Engineer: The target is the biotin carboxyl carrier protein subunit of Bradyrhizobium acetyl-CoA carboxylase: MPDIRIVTEVAGRVCAIPVQVGGSVADGDDVAIVEAMKMEIPVPSPAAGTIKSLLVKLDDVVAEGQAIAIVAS

The starting antibody Fv, numbered sequentially along its heavy (H:) and light (L:) chains, is: VH: EVQLVESGGGLVKPGGSLRLSCAASGFTIGDYTLHWVRQTPEKRLEWVATIRAYFGDTYFPDSVKGRFTISRDNAKNSLYLQMNSLRAEDTAVYYCARENLSDGPIGITYVDVWGQGTTVTVSS VL: DIVMTQTPLSLSVTPGQPASISCKSSQRPQKIKVFKVYNWYLQKPGQSPQLLIYYKTNRASGVPDRFSGSGSGTDFTLKISRVEAEDVGVYYCMQHTISSITFGGGTKVEIK

Here is the predicted structure of the unmutated complex.
Amino acid sequence: MPDIRIVTEVAGRVCAIPVQVGGSVADGDDVAIVEAMKMEIPVPSPAAGTIKSLLVKLDDVVAEGQAIAIVAS
Amino acid sequence: EVQLVESGGGLVKPGGSLRLSCAASGFTIGDYTLHWVRQTPEKRLEWVATIRAYFGDTYFPDSVKGRFTISRDNAKNSLYLQMNSLRAEDTAVYYCARENLSDGPIGITYVDVWGQGTTVTVSS
Amino acid sequence: DIVMTQTPLSLSVTPGQPASISCKSSQRPQKIKVFKVYNWYLQKPGQSPQLLIYYKTNRASGVPDRFSGSGSGTDFTLKISRVEAEDVGVYYCMQHTISSITFGGGTKVEIK
């Protein structure tokens, strides 16, 4: 089964990462939170799985479409 | 020791003004998001103002917007709430409160410290 | 508008028995979903509110393990496995975003 790339749909600053490598996520769970234009926008997992890697850190500036994490299903 | 101490409450007539103060100790107020929250005589908790850490952008609910302002004085390490055009429904115990980063999930914050409160009574 | 509906409004509990408090968050449909943090507070008689649970399930420092939080989506529960006399007071759920805070109406817990 191919890994799932979790991407942000908005550019901004990573203000929270409520998951850990090796941790489980359910479909719709927040993987990271991106602050943009005085809003905090969640980046959800589209499927249940395990966090294989985190590609960003707290306070990183990310671009639209940038990968945030890899989820193994 | 982190503490918040409110003062400046009292009895005021409708239409009057009052300025509440919150003295902070054990931390630098400019580094934290701070709130004013009031508790009505019916024991409901109502948020009334926020000032964000660092840049100091402010937020208010519609019920007080235009009548209340929030500010801080970093030199005195103090938070203020200016209340104008007071109404009977503004009668409450007013708390200042600090938002802090959790020890748990990275980047998650919560309101961790509340003061003891100061009582504002708006009555004819 | 965010509405935080808390049930029951009051609860009378025999010491040593469990208690459960429910909180539901509802909001008018929005085009952009924003991150929300859900917390539980206790206000003991004569005291200011104190944090019990943050981010749905995390116990604050110093909070006994008889307190637990759970929930998914917009439905959240606070459980007290064995109510003690010191647990009396008013319990509030709370939701916050970067720009707003909303509290539930409160649940008064008393000893029967």

Analyst: All structures and shifts in binding here are computed predictions, with no measurement to confirm them.

Engineer: What happens with H:p.Ile106Phe and L:p.Ile98Arg together?

Analyst: The mutant is a poorer predicted binder. Originally, H:Ile106 in CDR-H3 lies against target Ile17 and Leu58 and forms a backbone hydrogen bond with Ile17, while L:Ile98 in CDR-L3 touches target Lys38 and Glu40. The mutant cannot be placed reliably, so its contacts are unknown. The starting design remains the template, the best so far, on which changes are made.

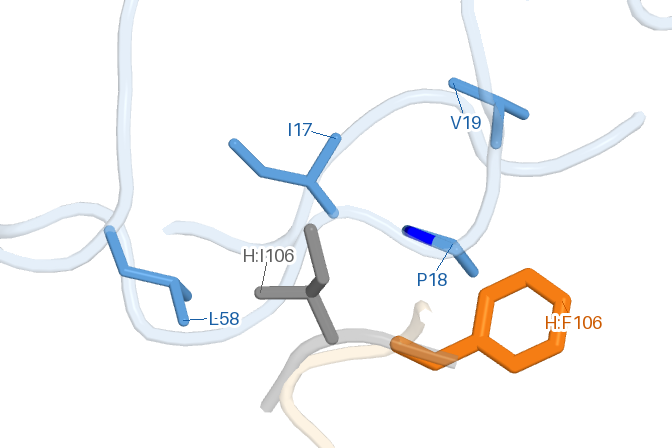
H:p.Ile106Phe with target Ile17, Pro18, Val19 and Leu58, showing the old side chain in gray, the new in orange and target residues in blue. Only one of the repeated predictions is pictured each time, with dashes for its possible hydrogen bonds; the description keeps to bonds found in a majority of the models.

Engineer: And H:p.Phe55Asp?

Analyst: It is expected to enhance affinity and joins the template. This CDR-H2 position trades an aromatic ring for a small acid. Neither residue touches the target consistently in this comparison, so the contacts leave the gain unexplained.

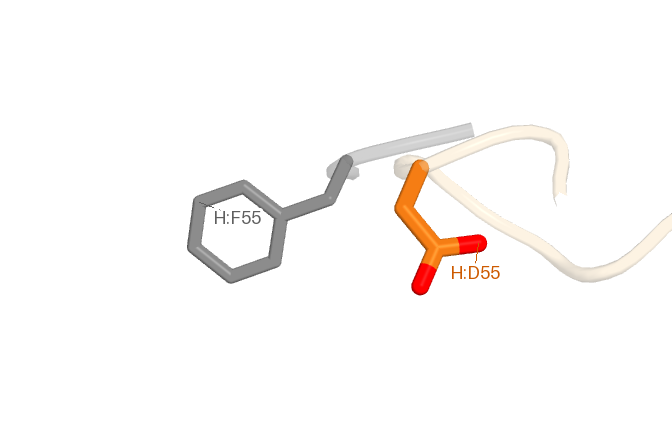
H:p.Phe55Asp, with no target residue near enough to draw.

Engineer: What about L:p.Tyr55Leu?

Analyst: That is predicted to destabilize the complex. L:Tyr55 in CDR-L2 rests on target Pro18, whereas the leucine mutant has no dependable pose. Aromatic faces often pair well with proline rings, which may be what leucine cannot supply.

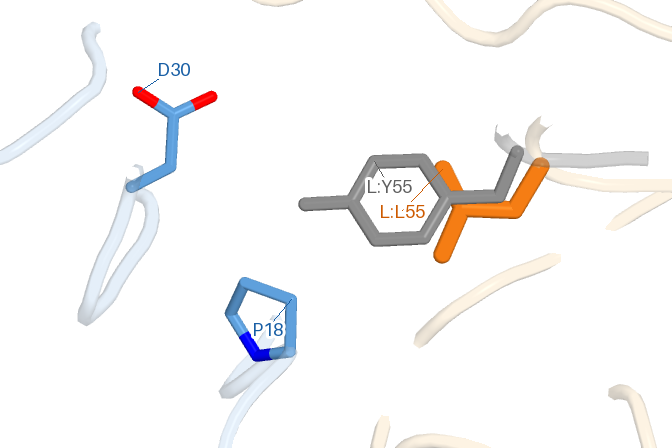
L:p.Tyr55Leu with target Pro18 and Asp30.

Engineer: How does L:p.Val34Asn fare with L:p.Ile98His?

Analyst: The pair is expected to reduce affinity sharply. In the template, L:Val34 in CDR-L1 contacts target Met39, and L:Ile98 contacts target Glu40. More polar side chains could weaken that packing, but the mutant's geometry is too uncertain to tell.

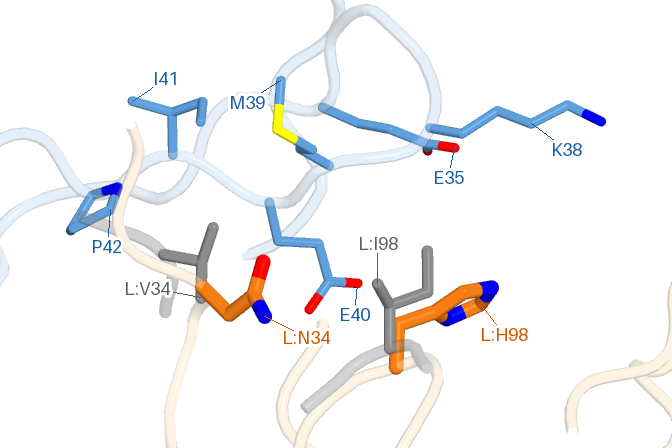
L:p.Ile98His and L:p.Val34Asn, overlaid on the template's pose, with target Glu35, Lys38, Met39 and Glu40.

Engineer: And L:p.Asn58Tyr with L:p.Ile98Tyr?

Analyst: This is a better predicted binder and becomes the template. Where L:Ile98 touches only target Glu40, L:Tyr98 also reaches Lys38, plausibly laying its ring along their side-chain carbons. Neither residue at L:58 in CDR-L2 makes a lasting contact, though that change may still contribute.

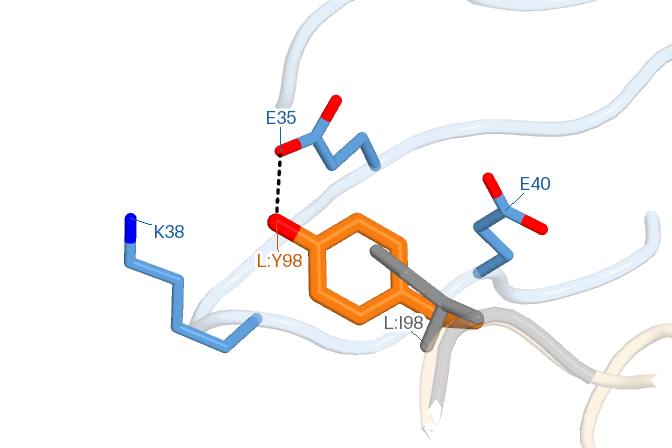
L:p.Ile98Tyr with target Glu35, Lys38 and Glu40.

Engineer: What do H:p.Gly107Tyr and L:p.Val34Leu do?

Analyst: They are expected to reduce affinity. H:Gly107 only grazes the target, but tyrosine takes over the backbone bond to target Ile17 and the Leu58 contact from H:Ile106. H:Ile106 moves onto target Pro18, H:Pro105 moves from Pro18 to Gln20, and H:Leu101 reaches Leu58. This suggests CDR-H3 slips into a less favorable alignment. L:Leu34 keeps valine's contact with target Met39.

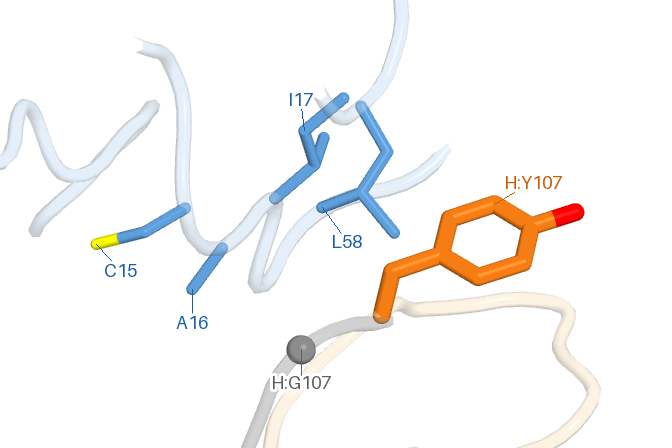
H:p.Gly107Tyr with target Cys15, Ala16, Ile17 and Leu58.

Engineer: How about H:p.Ile108Thr with L:p.Tyr98Val?

Analyst: That mutant is a far poorer predicted binder. The template's H:Ile108 sits against target Pro18, and L:Tyr98 against Lys38 and Glu40. Both replacements offer less packing surface, a possible cause, although no trustworthy pose shows it.

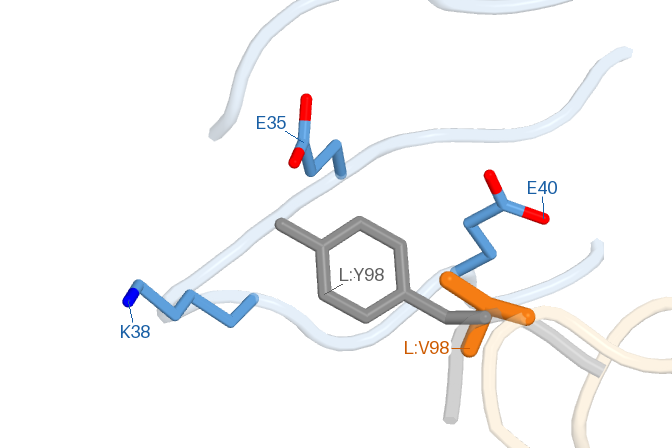
L:p.Tyr98Val with target Glu35, Lys38 and Glu40.

Engineer: And L:p.Phe35Arg with L:p.Tyr98Lys?

Analyst: They are predicted to destabilize the complex. L:Phe35 in CDR-L1 touches target Asp30, Ile33 and Glu40, with a backbone hydrogen bond to Glu40. Arginine loses only Asp30 and adds a salt bridge to Glu40. L:Lys98 keeps tyrosine's contacts, bridges to target Glu35 and hydrogen-bonds to the Lys38 backbone. However, a salt bridge that H:Asp55 makes with target Lys38 in this template disappears. The new charge pairs may not repay that loss, the missing rings and the cost of stripping water from charges.

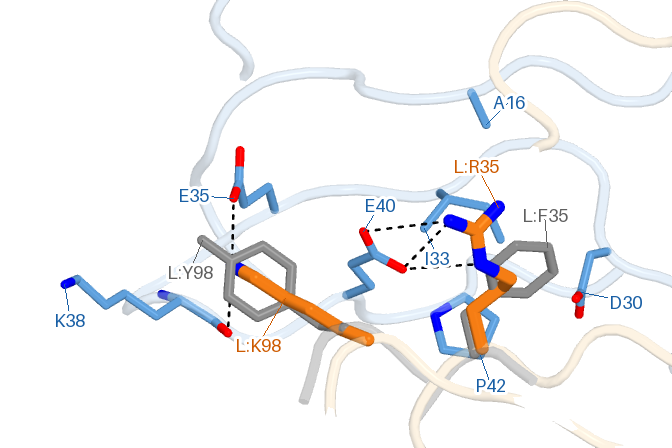
L:p.Phe35Arg and L:p.Tyr98Lys with target Asp30, Ile33, Glu35, Lys38 and Glu40.

Engineer: What comes of H:p.Leu34Met and L:p.Pro29Lys?

Analyst: Expected affinity drops steeply. Neither original residue, in CDR-H1 and CDR-L1 respectively, has a steady hold on the target, and the mutant's placement is unresolved. The contacts give no explanation, though an effect on loop shape is conceivable.

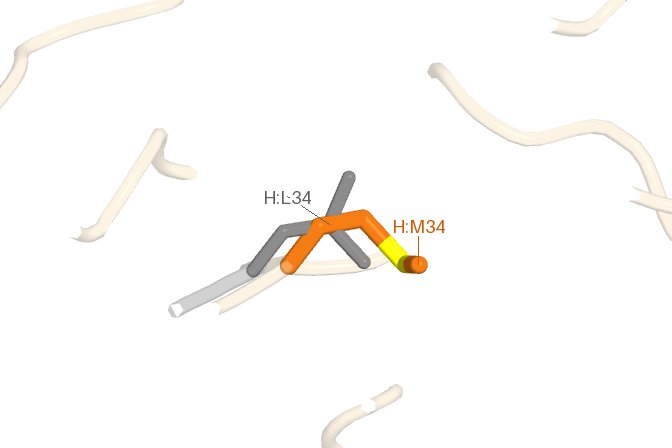
H:p.Leu34Met, with no target residue within drawing range.

Engineer: And H:p.Pro105Trp with L:p.Tyr98Lys?

Analyst: The combination is predicted to destabilize the complex greatly. H:Pro105 touches only target Pro18, while tryptophan spreads from Ile17 to Gln20. L:Lys98 bridges to target Glu35 and keeps Glu40, but no longer lies against Lys38, which also loses its bridge to H:Asp55. The wider contact may not offset losing proline's rigidity or the grip on Lys38.

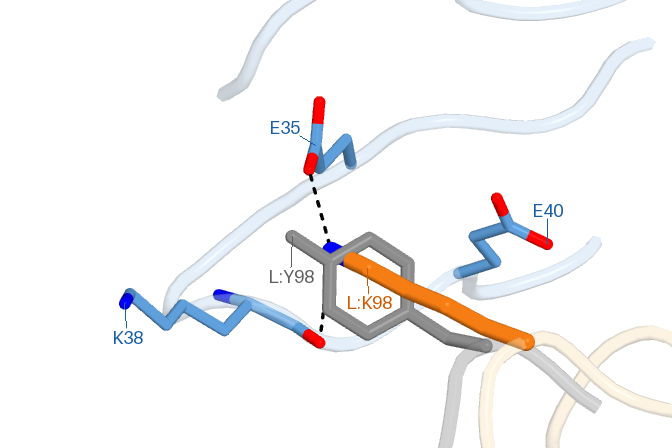
L:p.Tyr98Lys with target Glu35, Lys38 and Glu40.

Engineer: What about L:p.Phe35Asn with L:p.Tyr98Glu?

Analyst: It is a much poorer predicted binder. Both rings that contact target Glu40 are gone, and no reliable pose emerges. Lost packing is a plausible reason, as is placing an acid near target Glu35 and Glu40.

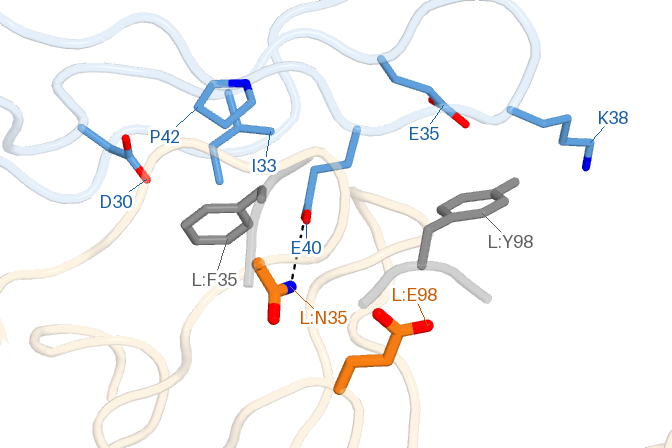
L:p.Phe35Asn and L:p.Tyr98Glu with target Asp30, Ile33, Glu35, Lys38 and Glu40.

Engineer: How do L:p.Ile32Trp and L:p.Lys33Leu fare?

Analyst: They are expected to reduce affinity substantially. In CDR-L1, L:Ile32 leans on target Met39, while L:Lys33 just brushes Glu40, Ile41 and Pro42. Tryptophan might be too bulky here, but with two changes and an uncertain pose, neither can be singled out.

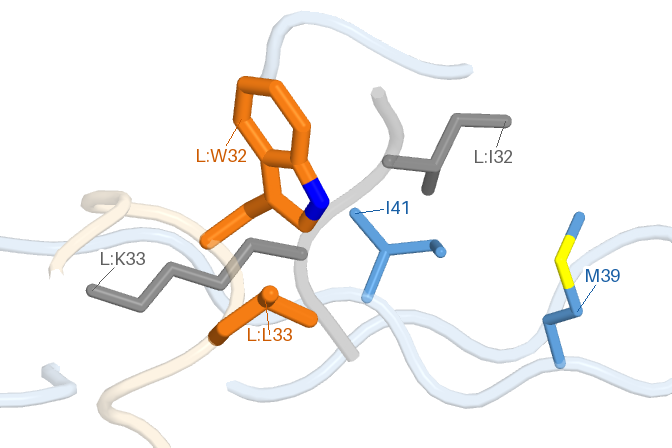
L:p.Ile32Trp and L:p.Lys33Leu, overlaid on the template's pose, with target Met39 and Ile41.

Engineer: And H:p.Asp57Trp with L:p.Val37Lys?

Analyst: These are predicted to stabilize the complex greatly, and both enter the template. In CDR-H2, the salt bridge from H:Asp57 to target Lys38 gives way to tryptophan packing against that lysine. H:Arg52 gains a bridge to target Glu35, despite nearing the like charge of Lys38, and L:Tyr98 adds target Met39. Neither residue at L:37 makes a persistent contact. An indole ring suits lysine's long, positively tipped chain, which could explain the gain, but the changes are not tested apart.

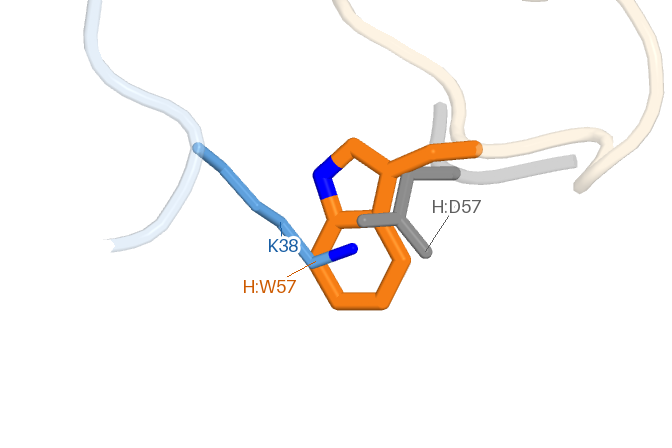
H:p.Asp57Trp with target Lys38.

Engineer: What does H:p.Ile106Tyr do?

Analyst: It gives a poorer predicted binder. Tyrosine preserves the backbone bond to target Ile17 but loses isoleucine's packing against Ile17 and Leu58. This patch seems to prefer a compact aliphatic group, consistent with the earlier phenylalanine mutant.

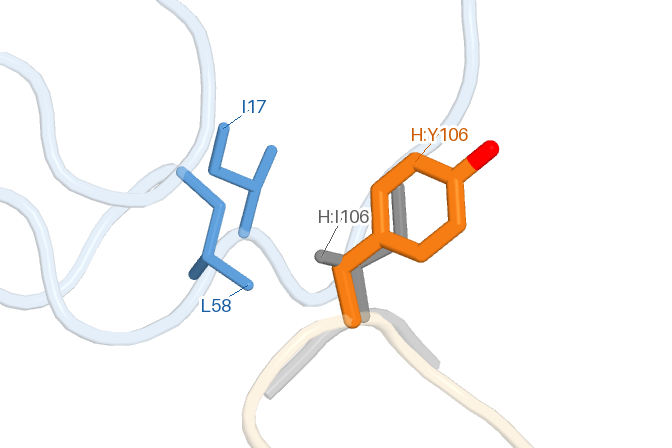
H:p.Ile106Tyr with target Ile17 and Leu58.

Engineer: How about H:p.Arg52Trp with L:p.Val34Leu?

Analyst: A large reduction in affinity is expected. Tryptophan contacts target Lys38, and H:Tyr59 gains a hydrogen bond to that residue's backbone, but arginine's bridge to target Glu35 is lost. At L:34, valine and leucine alike now only skim target Glu40 through Pro42. The lost bridge is a likely cause, although L:Leu34 also appears in an earlier poorer mutant.

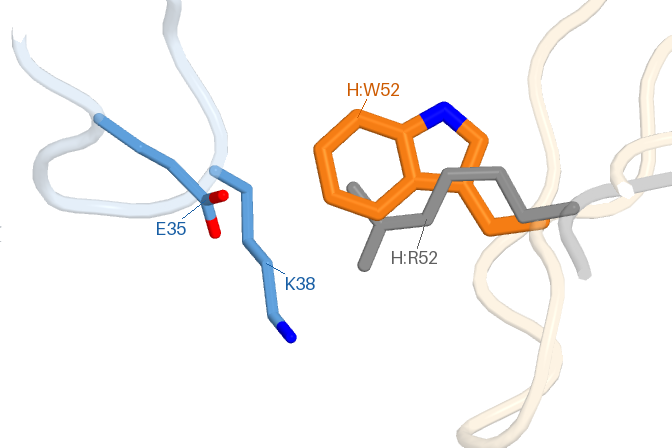
H:p.Arg52Trp with target Glu35 and Lys38.

Engineer: And H:p.Ile106Leu with H:p.Ile108Thr?

Analyst: They are predicted to destabilize the complex markedly. H:Leu106 keeps the backbone bond and the target Leu58 contact but stops packing against Ile17. H:Thr108 leaves target Pro18 and scarcely reaches Ala16, while L:Phe35 loses target Asp30. Both isoleucines may supply a closer hydrophobic fit than their replacements.

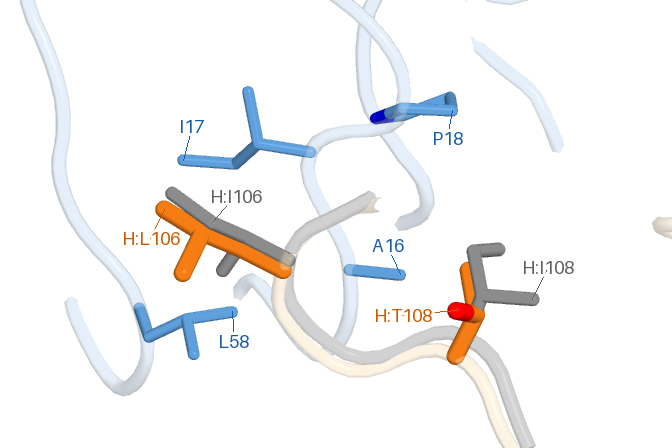
H:p.Ile106Leu and H:p.Ile108Thr with target Ala16, Ile17, Pro18 and Leu58.

Engineer: Which design is best overall?

Analyst: The template carrying H:p.Phe55Asp, H:p.Asp57Trp, L:p.Val37Lys, L:p.Asn58Tyr and L:p.Ile98Tyr. It is a far better predicted binder than the start, with a confidently modelled interface: VH: EVQLVESGGGLVKPGGSLRLSCAASGFTIGDYTLHWVRQTPEKRLEWVATIRAYDGWTYFPDSVKGRFTISRDNAKNSLYLQMNSLRAEDTAVYYCARENLSDGPIGITYVDVWGQGTTVTVSS VL: DIVMTQTPLSLSVTPGQPASISCKSSQRPQKIKVFKKYNWYLQKPGQSPQLLIYYKTYRASGVPDRFSGSGSGTDFTLKISRVEAEDVGVYYCMQHTYSSITFGGGTKVEIK

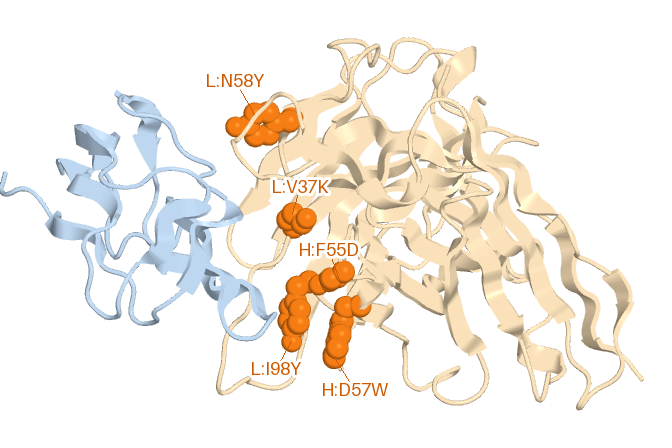
The whole final complex, with the target pale blue, the binder pale orange and side chains that differ from the start as orange spheres.

Engineer: What does this target want from a binder?

Analyst: Around target Ile17, Pro18 and Leu58, the predictions favor close hydrophobic packing. H:Ile106 supplies a branched side chain and a backbone bond, while H:Pro105, H:Ile108 and the ring of L:Tyr55 gather on Pro18.

Around target Lys38 through Glu40, they favor aromatics: H:Trp57 on Lys38, L:Tyr98 across all three residues, and L:Phe35 on Glu40 and nearby Ile33, with its own backbone bond. Aliphatic L:Ile32 covers Met39, and salt bridges join H:Arg52 to target Glu35 and H:Asp55 to target Lys38.

They disfavor tyrosine at H:106 and leucine at L:55. On the less direct evidence of paired changes, they also argue against large rings at H:105 or H:107, threonine at H:108, and trading the rings of L:Phe35 and L:Tyr98 for small or charged side chains, even where new salt bridges form.